Q: A glutamate on one helix of the target, an alphaproteobacterial anti-sigma factor antagonist, touches both chains of the starting antibody Fv. What surrounds it?

Target sequence: MGIQAVQHAVSERQGVTIVALQGDIDLECSIEARRLLLGAVEGSDRIVVDLSGVTLLDSSGVASLLEAFQAARRDGKPFVLAAVGDQAYRVLRLARLDSVFDMAGTVEAGIRQARQA

Starting Fv: VH: QVQLQQSGAELVRAGSSVKMSCKASGYDYDFPIYNWVKQRPGQGLEWIGYIVLESDLVSYNEKFKGKTTLTVDRSSSTAYMQLRSLTSEDAAVYFCARLAREERDGEDRYTVSWGQGTTLTVSS VL: DIQMTQTTSSLSASLGDRVTISCRASQDIRNRLNWYQQKPDGTVKLLIYYASKLQSGVPSRFSGSGSGTDYSLTISNLEHEDIATYFCQQTLFKRRTFGGGTKLEIK

Structure prediction before any mutation:
Amino acid sequence: MGIQAVQHAVSERQGVTIVALQGDIDLECSIEARRLLLGAVEGSDRIVVDLSGVTLLDSSGVASLLEAFQAARRDGKPFVLAAVGDQAYRVLRLARLDSVFDMAGTVEAGIRQARQA
Amino acid sequence: QVQLQQSGAELVRAGSSVKMSCKASGYDYDFPIYNWVKQRPGQGLEWIGYIVLESDLVSYNEKFKGKTTLTVDRSSSTAYMQLRSLTSEDAAVYFCARLAREERDGEDRYTVSWGQGTTLTVSS
Amino acid sequence: DIQMTQTTSSLSASLGDRVTISCRASQDIRNRLNWYQQKPDGTVKLLIYYASKLQSGVPSRFSGSGSGTDYSLTISNLEHEDIATYFCQQTLFKRRTFGGGTKLEIK
């Protein structure tokens, strides 16, 4: 038994690493979410973060995403948020990060976008 | 500081397999990537591949695909490399090298810690 | 795969000298380049990361420079402990690659 810090799945399609996150991405799992995302950036050429399974994104979750984005940008690696739900989008917009992140409506669109960058 | 302890020297028969380990101890707030590196006597460093701890993402040097399998055990912070179908060409020292990211004074830094190496000898 | 070329395989110098070791990538690696030192006893350590950032605990007489495809390691005021083989490695692309190494000997 134990509380899992972040539920996720990682896959690769067409040279793009897809990190799917599930559930609440908040302070309790933010350290592990940060580690997962930064590791994926370091270990990949192109990244899509699938947020379709995210039920709650708070400021600590946003910080984890932003740090991973900045690492990817430093390396010139595409980093796309895909399938951002209404709650997560609202949080990103309130933080004025909706224009900072590259976003796509679906994972498939995100993959195409990451490949073209 | 992360320290890496690699398993001891191996003497293994040609045609068989061997599995070596690389155990990490120390700081836990990073995104560890375990690289494996081959060095034959008098030769340079040859990158075999890596595995990312949190995601099990792997990357292999094309030359070593089919020869190697990389795994990790998160509960023990141990990375493993299995070499199969051993030949004399596989006799070498094998290093693990762990990429670690450390936060210090609000600044992220990258480090690479190297293990001491595992010597593999292959008998015919 | 990205080829990393260290054209000088062996270098002799005197104590106190300044030496420069070159490393060329077959394409732009955006300063994602590490320099490693391998001592004669086989031990390896990181000297420089991100092309120019000095790893903690490494003497300031070591420095890294370059961008794009051309990179250099400079060792100033050579000391006996600097006898080693020096390797570059690109860390940008998923498939990592090392240079062939440059062995430094002291006359």

A: That residue is Glu42, with each chain numbered sequentially. Heavy-chain Phe31, Ile33 and Leu99 lie against it, while light-chain Arg32 and Arg96 pair with its charge. The heavy chain also covers the target's Arg35, Leu38 and Gly39, and the light chain reaches its Glu12, Asp45 and Asp75. All structures and binding effects here are estimates from structure prediction, not measurements. Each round alters the template, the best design so far.

Q: What does heavy-chain Ser55 to Arg, in CDR-H2, do?

A: It is predicted to be strongly deleterious. Serine rests against Val10 on a target strand, and the variant has no reliable pose. A long, charged side chain probably cannot fit beside that hydrophobic residue.

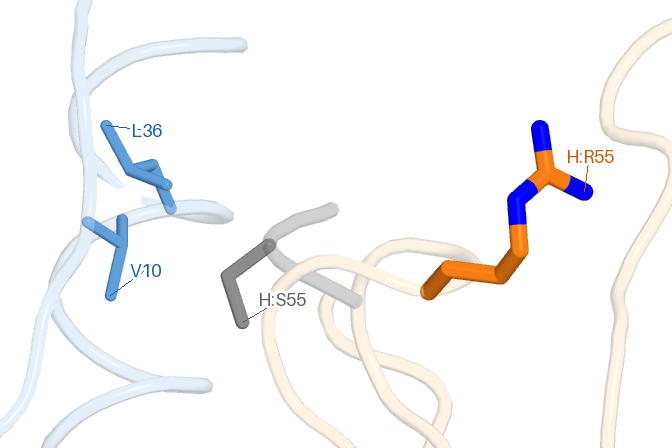
Heavy-chain Ser55 to Arg, overlaid on the template's pose near target Val10 and Leu36, with the old side chain gray, the new one orange and target residues blue. Dashes in these pictures mark polar contacts in a single prediction; only those that persist from model to model count as bonds in the text.

Q: And light-chain Leu92 to Thr, in CDR-L3?

A: Predicted binding is much weaker. Leucine lies against the target's Asp75. The variant cannot be placed with confidence, but the shorter, more polar threonine may leave that surface uncovered.

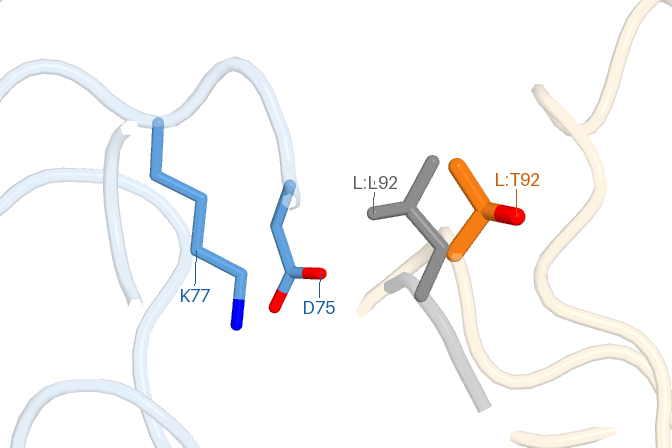
Light-chain Leu92 to Thr, overlaid on the template's pose near target Asp75 and Lys77.

Q: What about light-chain Leu92 to Tyr?

A: This too is expected to reduce affinity sharply, again with an uncertain pose. Since both a smaller and a larger residue fare badly, the space beside the target's Asp75 seems to suit leucine's size and shape.

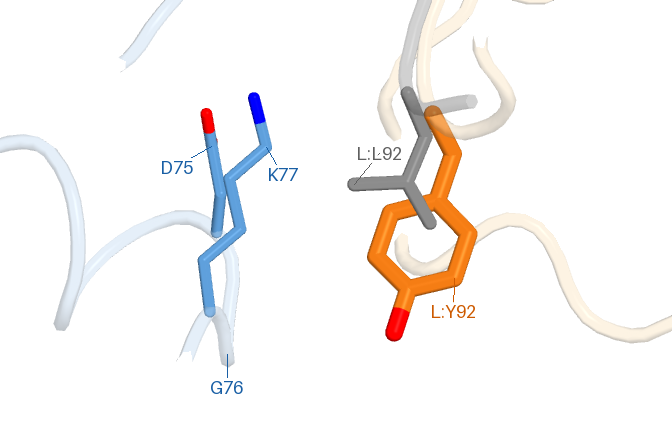
Light-chain Leu92 to Tyr, overlaid on the template's pose near target Asp75, Gly76 and Lys77.

Q: Suppose heavy-chain Ile33 to Tyr, in CDR-H1, accompanies light-chain Arg32 to Leu, in CDR-L1?

A: The pair is predicted to be very harmful, and no dependable pose emerges. Leucine cannot keep the arginine's salt bridges to the target's Glu42 and Asp75, and tyrosine may crowd Glu42 where isoleucine fits. Either could be responsible.

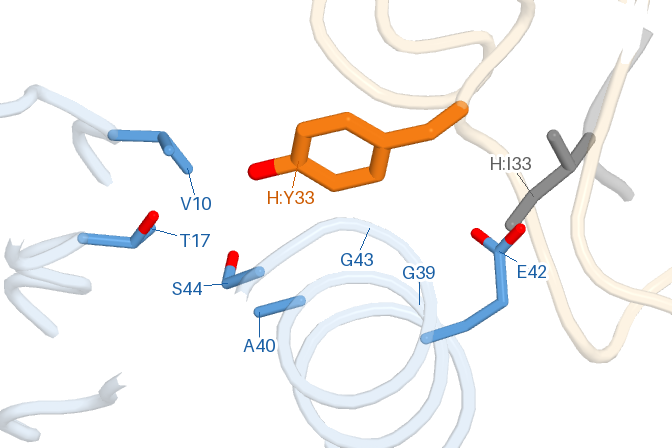
Heavy-chain Ile33 to Tyr near target Gly39, Glu42 and Gly43.

Q: How does heavy-chain Leu99 to Phe, in CDR-H3, fare?

A: It is predicted to be neutral, so the template stays. Phenylalanine gives up leucine's contact with the target's Glu42. Meanwhile heavy-chain Tyr29 gains a backbone hydrogen bond to target Arg35, and light-chain Lys94 settles against target Ser44 and Asp45, perhaps compensating.

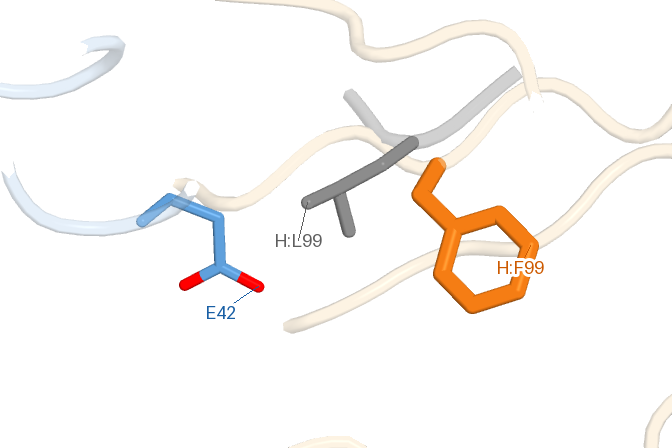
Heavy-chain Leu99 to Phe near target Glu42.

Q: And heavy-chain Leu57 to Tyr, in CDR-H2?

A: Predicted binding is weaker. Leucine covers the target's Val10 and Thr17. Tyrosine keeps Val10 but meets Thr17 through a hydrogen bond instead, and heavy-chain Phe31 loses touch with target Glu42. Compact hydrophobic packing apparently suits these strands better.

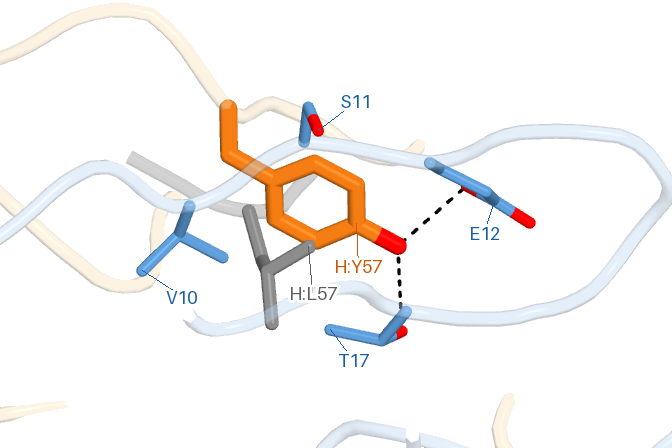
Heavy-chain Leu57 to Tyr near target Val10 and Thr17, with the template overlaid on the new pose.

Q: What happens with heavy-chain Val52 to Ile, in CDR-H2, plus heavy-chain Glu103 to Tyr, in CDR-H3?

A: Together they are expected to enhance affinity, and both enter the template. Isoleucine sits on the target's Gly39, as valine does. Glutamate has no lasting contact, whereas tyrosine lies against target Gln70 and Ala71 and makes a backbone hydrogen bond with Arg34. Heavy-chain Arg101 also gains salt bridges to target Glu42 and Asp75. The added contacts plausibly help, though neither substitution is tested alone.

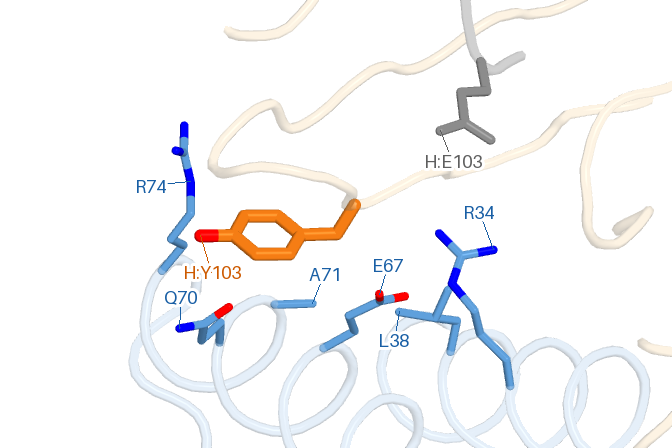
Heavy-chain Glu103 to Tyr near target Arg34, Gln70 and Ala71, with the previous template overlaid on the new pose.

Q: What about heavy-chain Tyr50 to Thr, in CDR-H2, with heavy-chain Arg109 to Leu, in CDR-H3?

A: The combination is predicted to be deleterious. Tyrosine covers the target's Gly43 and hydrogen bonds to its backbone, while threonine does neither. Position 109 makes no stable contact either way, but neighboring heavy-chain Asp108 loses its salt bridge to target Arg74, so both substitutions may contribute.

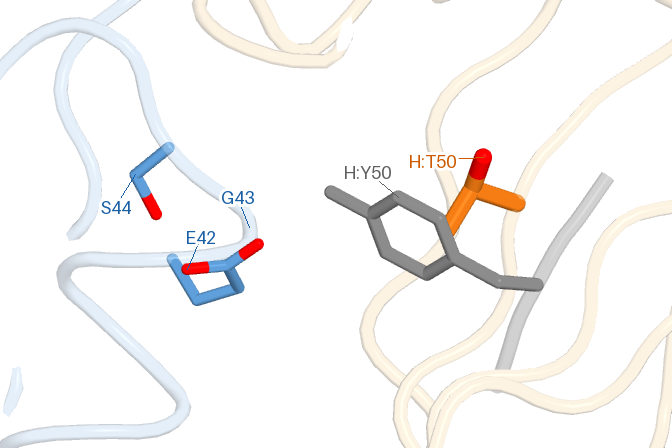
Heavy-chain Tyr50 to Thr near target Glu42, Gly43 and Ser44.

Q: And light-chain Thr91 to Pro with Phe93 to Leu, both in CDR-L3?

A: They are expected to reduce affinity. Position 91 only grazes the target's Glu42 in either form, while leucine packs more fully against target Asp45 than phenylalanine does. However, heavy-chain Phe31 loses target Arg35 and heavy-chain Tyr103 loses target Gln70. With contacts both gained and lost, the cause is unclear.

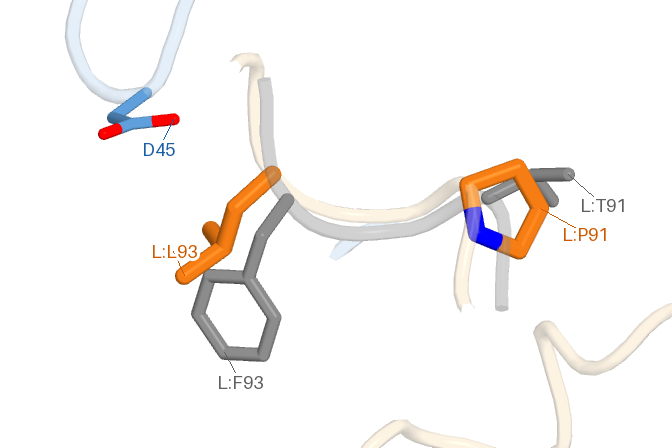
Light-chain Thr91 to Pro and Phe93 to Leu near target Asp45.

Q: What does light-chain Arg30 to Gln, in CDR-L1, do?

A: Predicted binding is far weaker, with no trustworthy pose. In the starting design, this arginine lies along the target's Asp75 and Gly76 and hydrogen bonds to the Asp75 backbone. Glutamine probably lacks the reach and charge for this helix end.

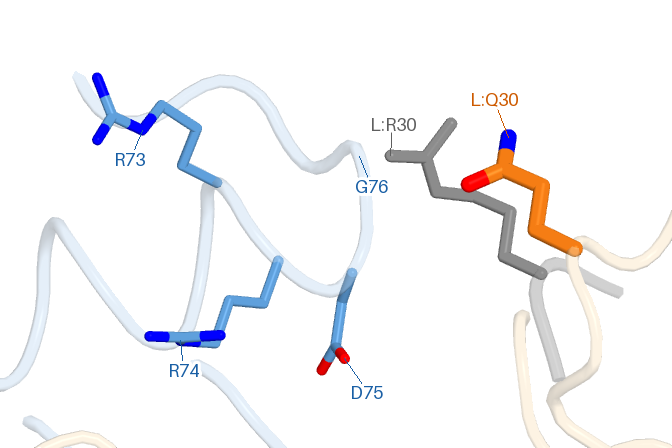
Light-chain Arg30 to Gln near target Arg74, Asp75 and Gly76.

Q: How about heavy-chain Gly106 to Leu, in CDR-H3, with light-chain Lys94 to Glu, in CDR-L3?

A: This is predicted to be severely deleterious, leaving the pose unresolved. Lysine forms a salt bridge with the target's Glu12 and a backbone hydrogen bond with Asp45, so glutamate would probably be repelled. The glycine has no persistent contact, but replacing it could also distort its loop.

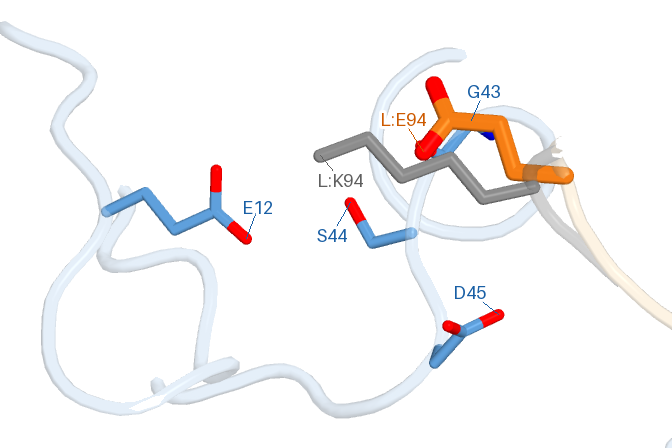
Light-chain Lys94 to Glu, overlaid on the template's pose near target Glu12 and Asp45.

Q: And heavy-chain Phe31 to Ser, in CDR-H1?

A: It is predicted to be harmful. The ring spans the target's Arg35, Leu38, Gly39 and Glu42, whereas serine just brushes Arg35 and Gly39. Having no side chain, Gly39 leaves a hollow on the helix that a large hydrophobic group probably fills best.

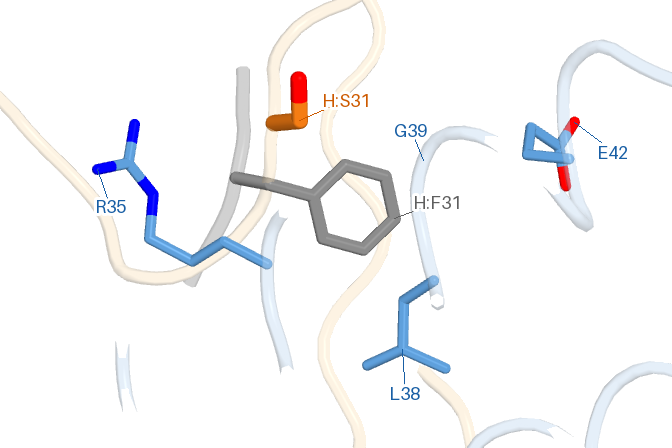
Heavy-chain Phe31 to Ser near target Arg35, Leu38, Gly39 and Glu42.

Q: What about its neighbor, heavy-chain Asp30 to Ser?

A: Affinity is expected to fall. In the template, aspartate makes a salt bridge with the target's Arg34 and a backbone hydrogen bond with Arg35. Serine keeps neither, and heavy-chain Phe31 slips off target Leu38 and Glu42. A negative charge seems to anchor the loop at these arginines.

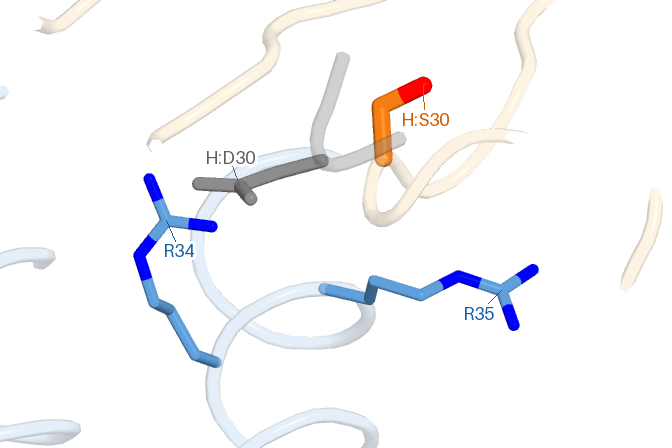
Heavy-chain Asp30 to Ser near target Arg34 and Arg35.

Q: How does heavy-chain Glu102 to Lys, in CDR-H3, fare?

A: Predicted binding is weaker. Glutamate makes only glancing contact with the target's Arg34, and lysine makes no lasting one. Heavy-chain Tyr110 and light-chain Arg32 also lose their polar bonds to target Glu42. Positive charge near Arg34 may shift the loop unfavorably.

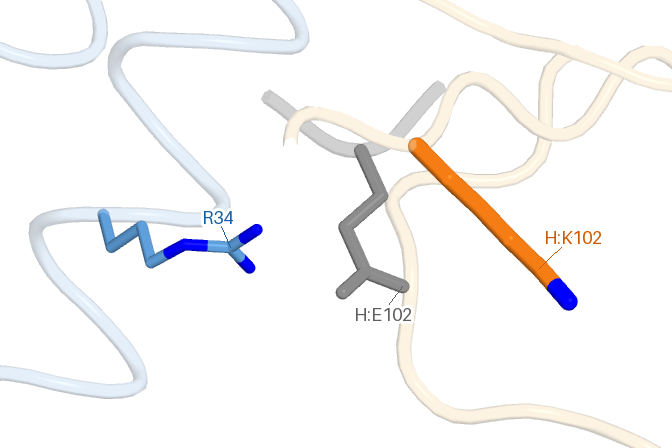
Heavy-chain Glu102 to Lys near target Arg34.

Q: And heavy-chain Pro32 to Val, in CDR-H1?

A: It is predicted to be beneficial and joins the template. Neither residue touches the target consistently. Heavy-chain Phe31 and Glu54 even lose their packing against target Arg35, and heavy-chain Arg101 loses its salt bridge to target Asp75, so contacts do not explain the gain. Removing proline may relax the loop.

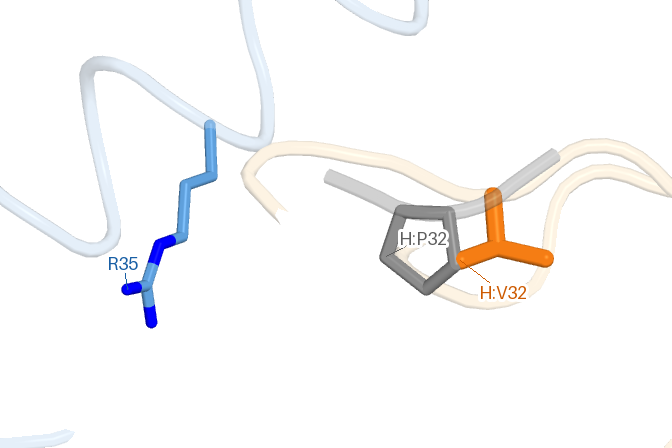
Heavy-chain Pro32 to Val near target Arg35.

Q: What does heavy-chain Leu53 to Arg, in CDR-H2, do?

A: It is predicted to be helpful and is carried forward. Neither side chain engages the target steadily, but heavy-chain Ile52 now rests on target Gly39, and heavy-chain Glu54 on target Arg35 and Leu36. The benefit is presumably indirect, through better seating of the loop.

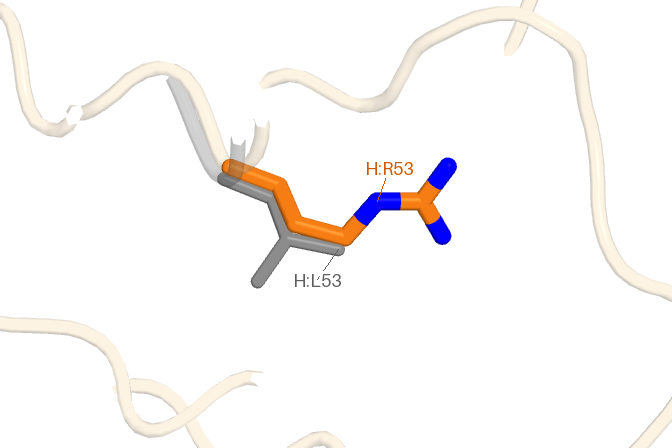
Heavy-chain Leu53 to Arg, with no target residue near enough to draw.

Q: Which design is best overall?

A: The one carrying heavy-chain Pro32 to Val, Val52 to Ile, Leu53 to Arg and Glu103 to Tyr, with the light chain unchanged. Its predicted binding is far stronger than the starting design's, and its interface is modelled with confidence.

Final Fv: VH: QVQLQQSGAELVRAGSSVKMSCKASGYDYDFVIYNWVKQRPGQGLEWIGYIIRESDLVSYNEKFKGKTTLTVDRSSSTAYMQLRSLTSEDAAVYFCARLAREYRDGEDRYTVSWGQGTTLTVSS VL: DIQMTQTTSSLSASLGDRVTISCRASQDIRNRLNWYQQKPDGTVKLLIYYASKLQSGVPSRFSGSGSGTDYSLTISNLEHEDIATYFCQQTLFKRRTFGGGTKLEIK

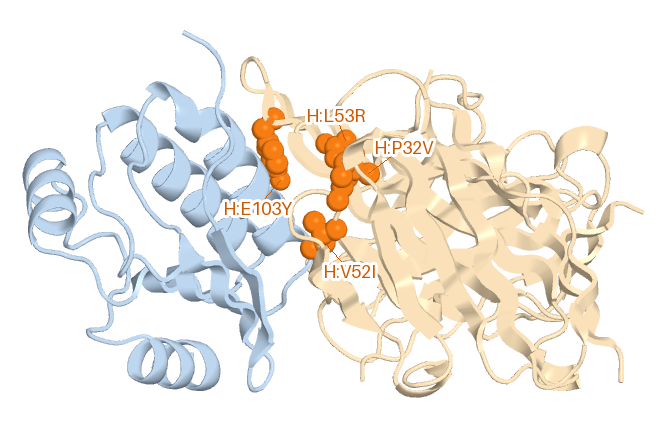
The final complex, with the target pale blue, the binder pale orange and side chains that differ from the start as orange spheres.

Q: What does this target want from a binder?

A: The predictions favor matching its two charged regions. The target's Glu42, Asp75 and Glu12 suit basic partners, supplied by light-chain Arg30, Arg32, Lys94 and Arg96 and heavy-chain Arg101. Its Arg34 and Arg35 suit acidic ones, supplied by heavy-chain Asp28 and Asp30.

Between them, the predictions favor heavy-chain aromatics: Phe31 over target Leu38 and Gly39, Tyr50 at Gly43, and Tyr103, which ends up against Leu38. Medium aliphatic side chains suit heavy-chain positions 52 and 57 and light-chain position 92, and a small serine suits heavy-chain position 55. Heavy-chain Val32 and Arg53 appear to help indirectly.

They disfavor removing or reversing the complementary charges, shrinking the aromatics, adding bulk against the target's Val10, and resizing the leucine beside its Asp75.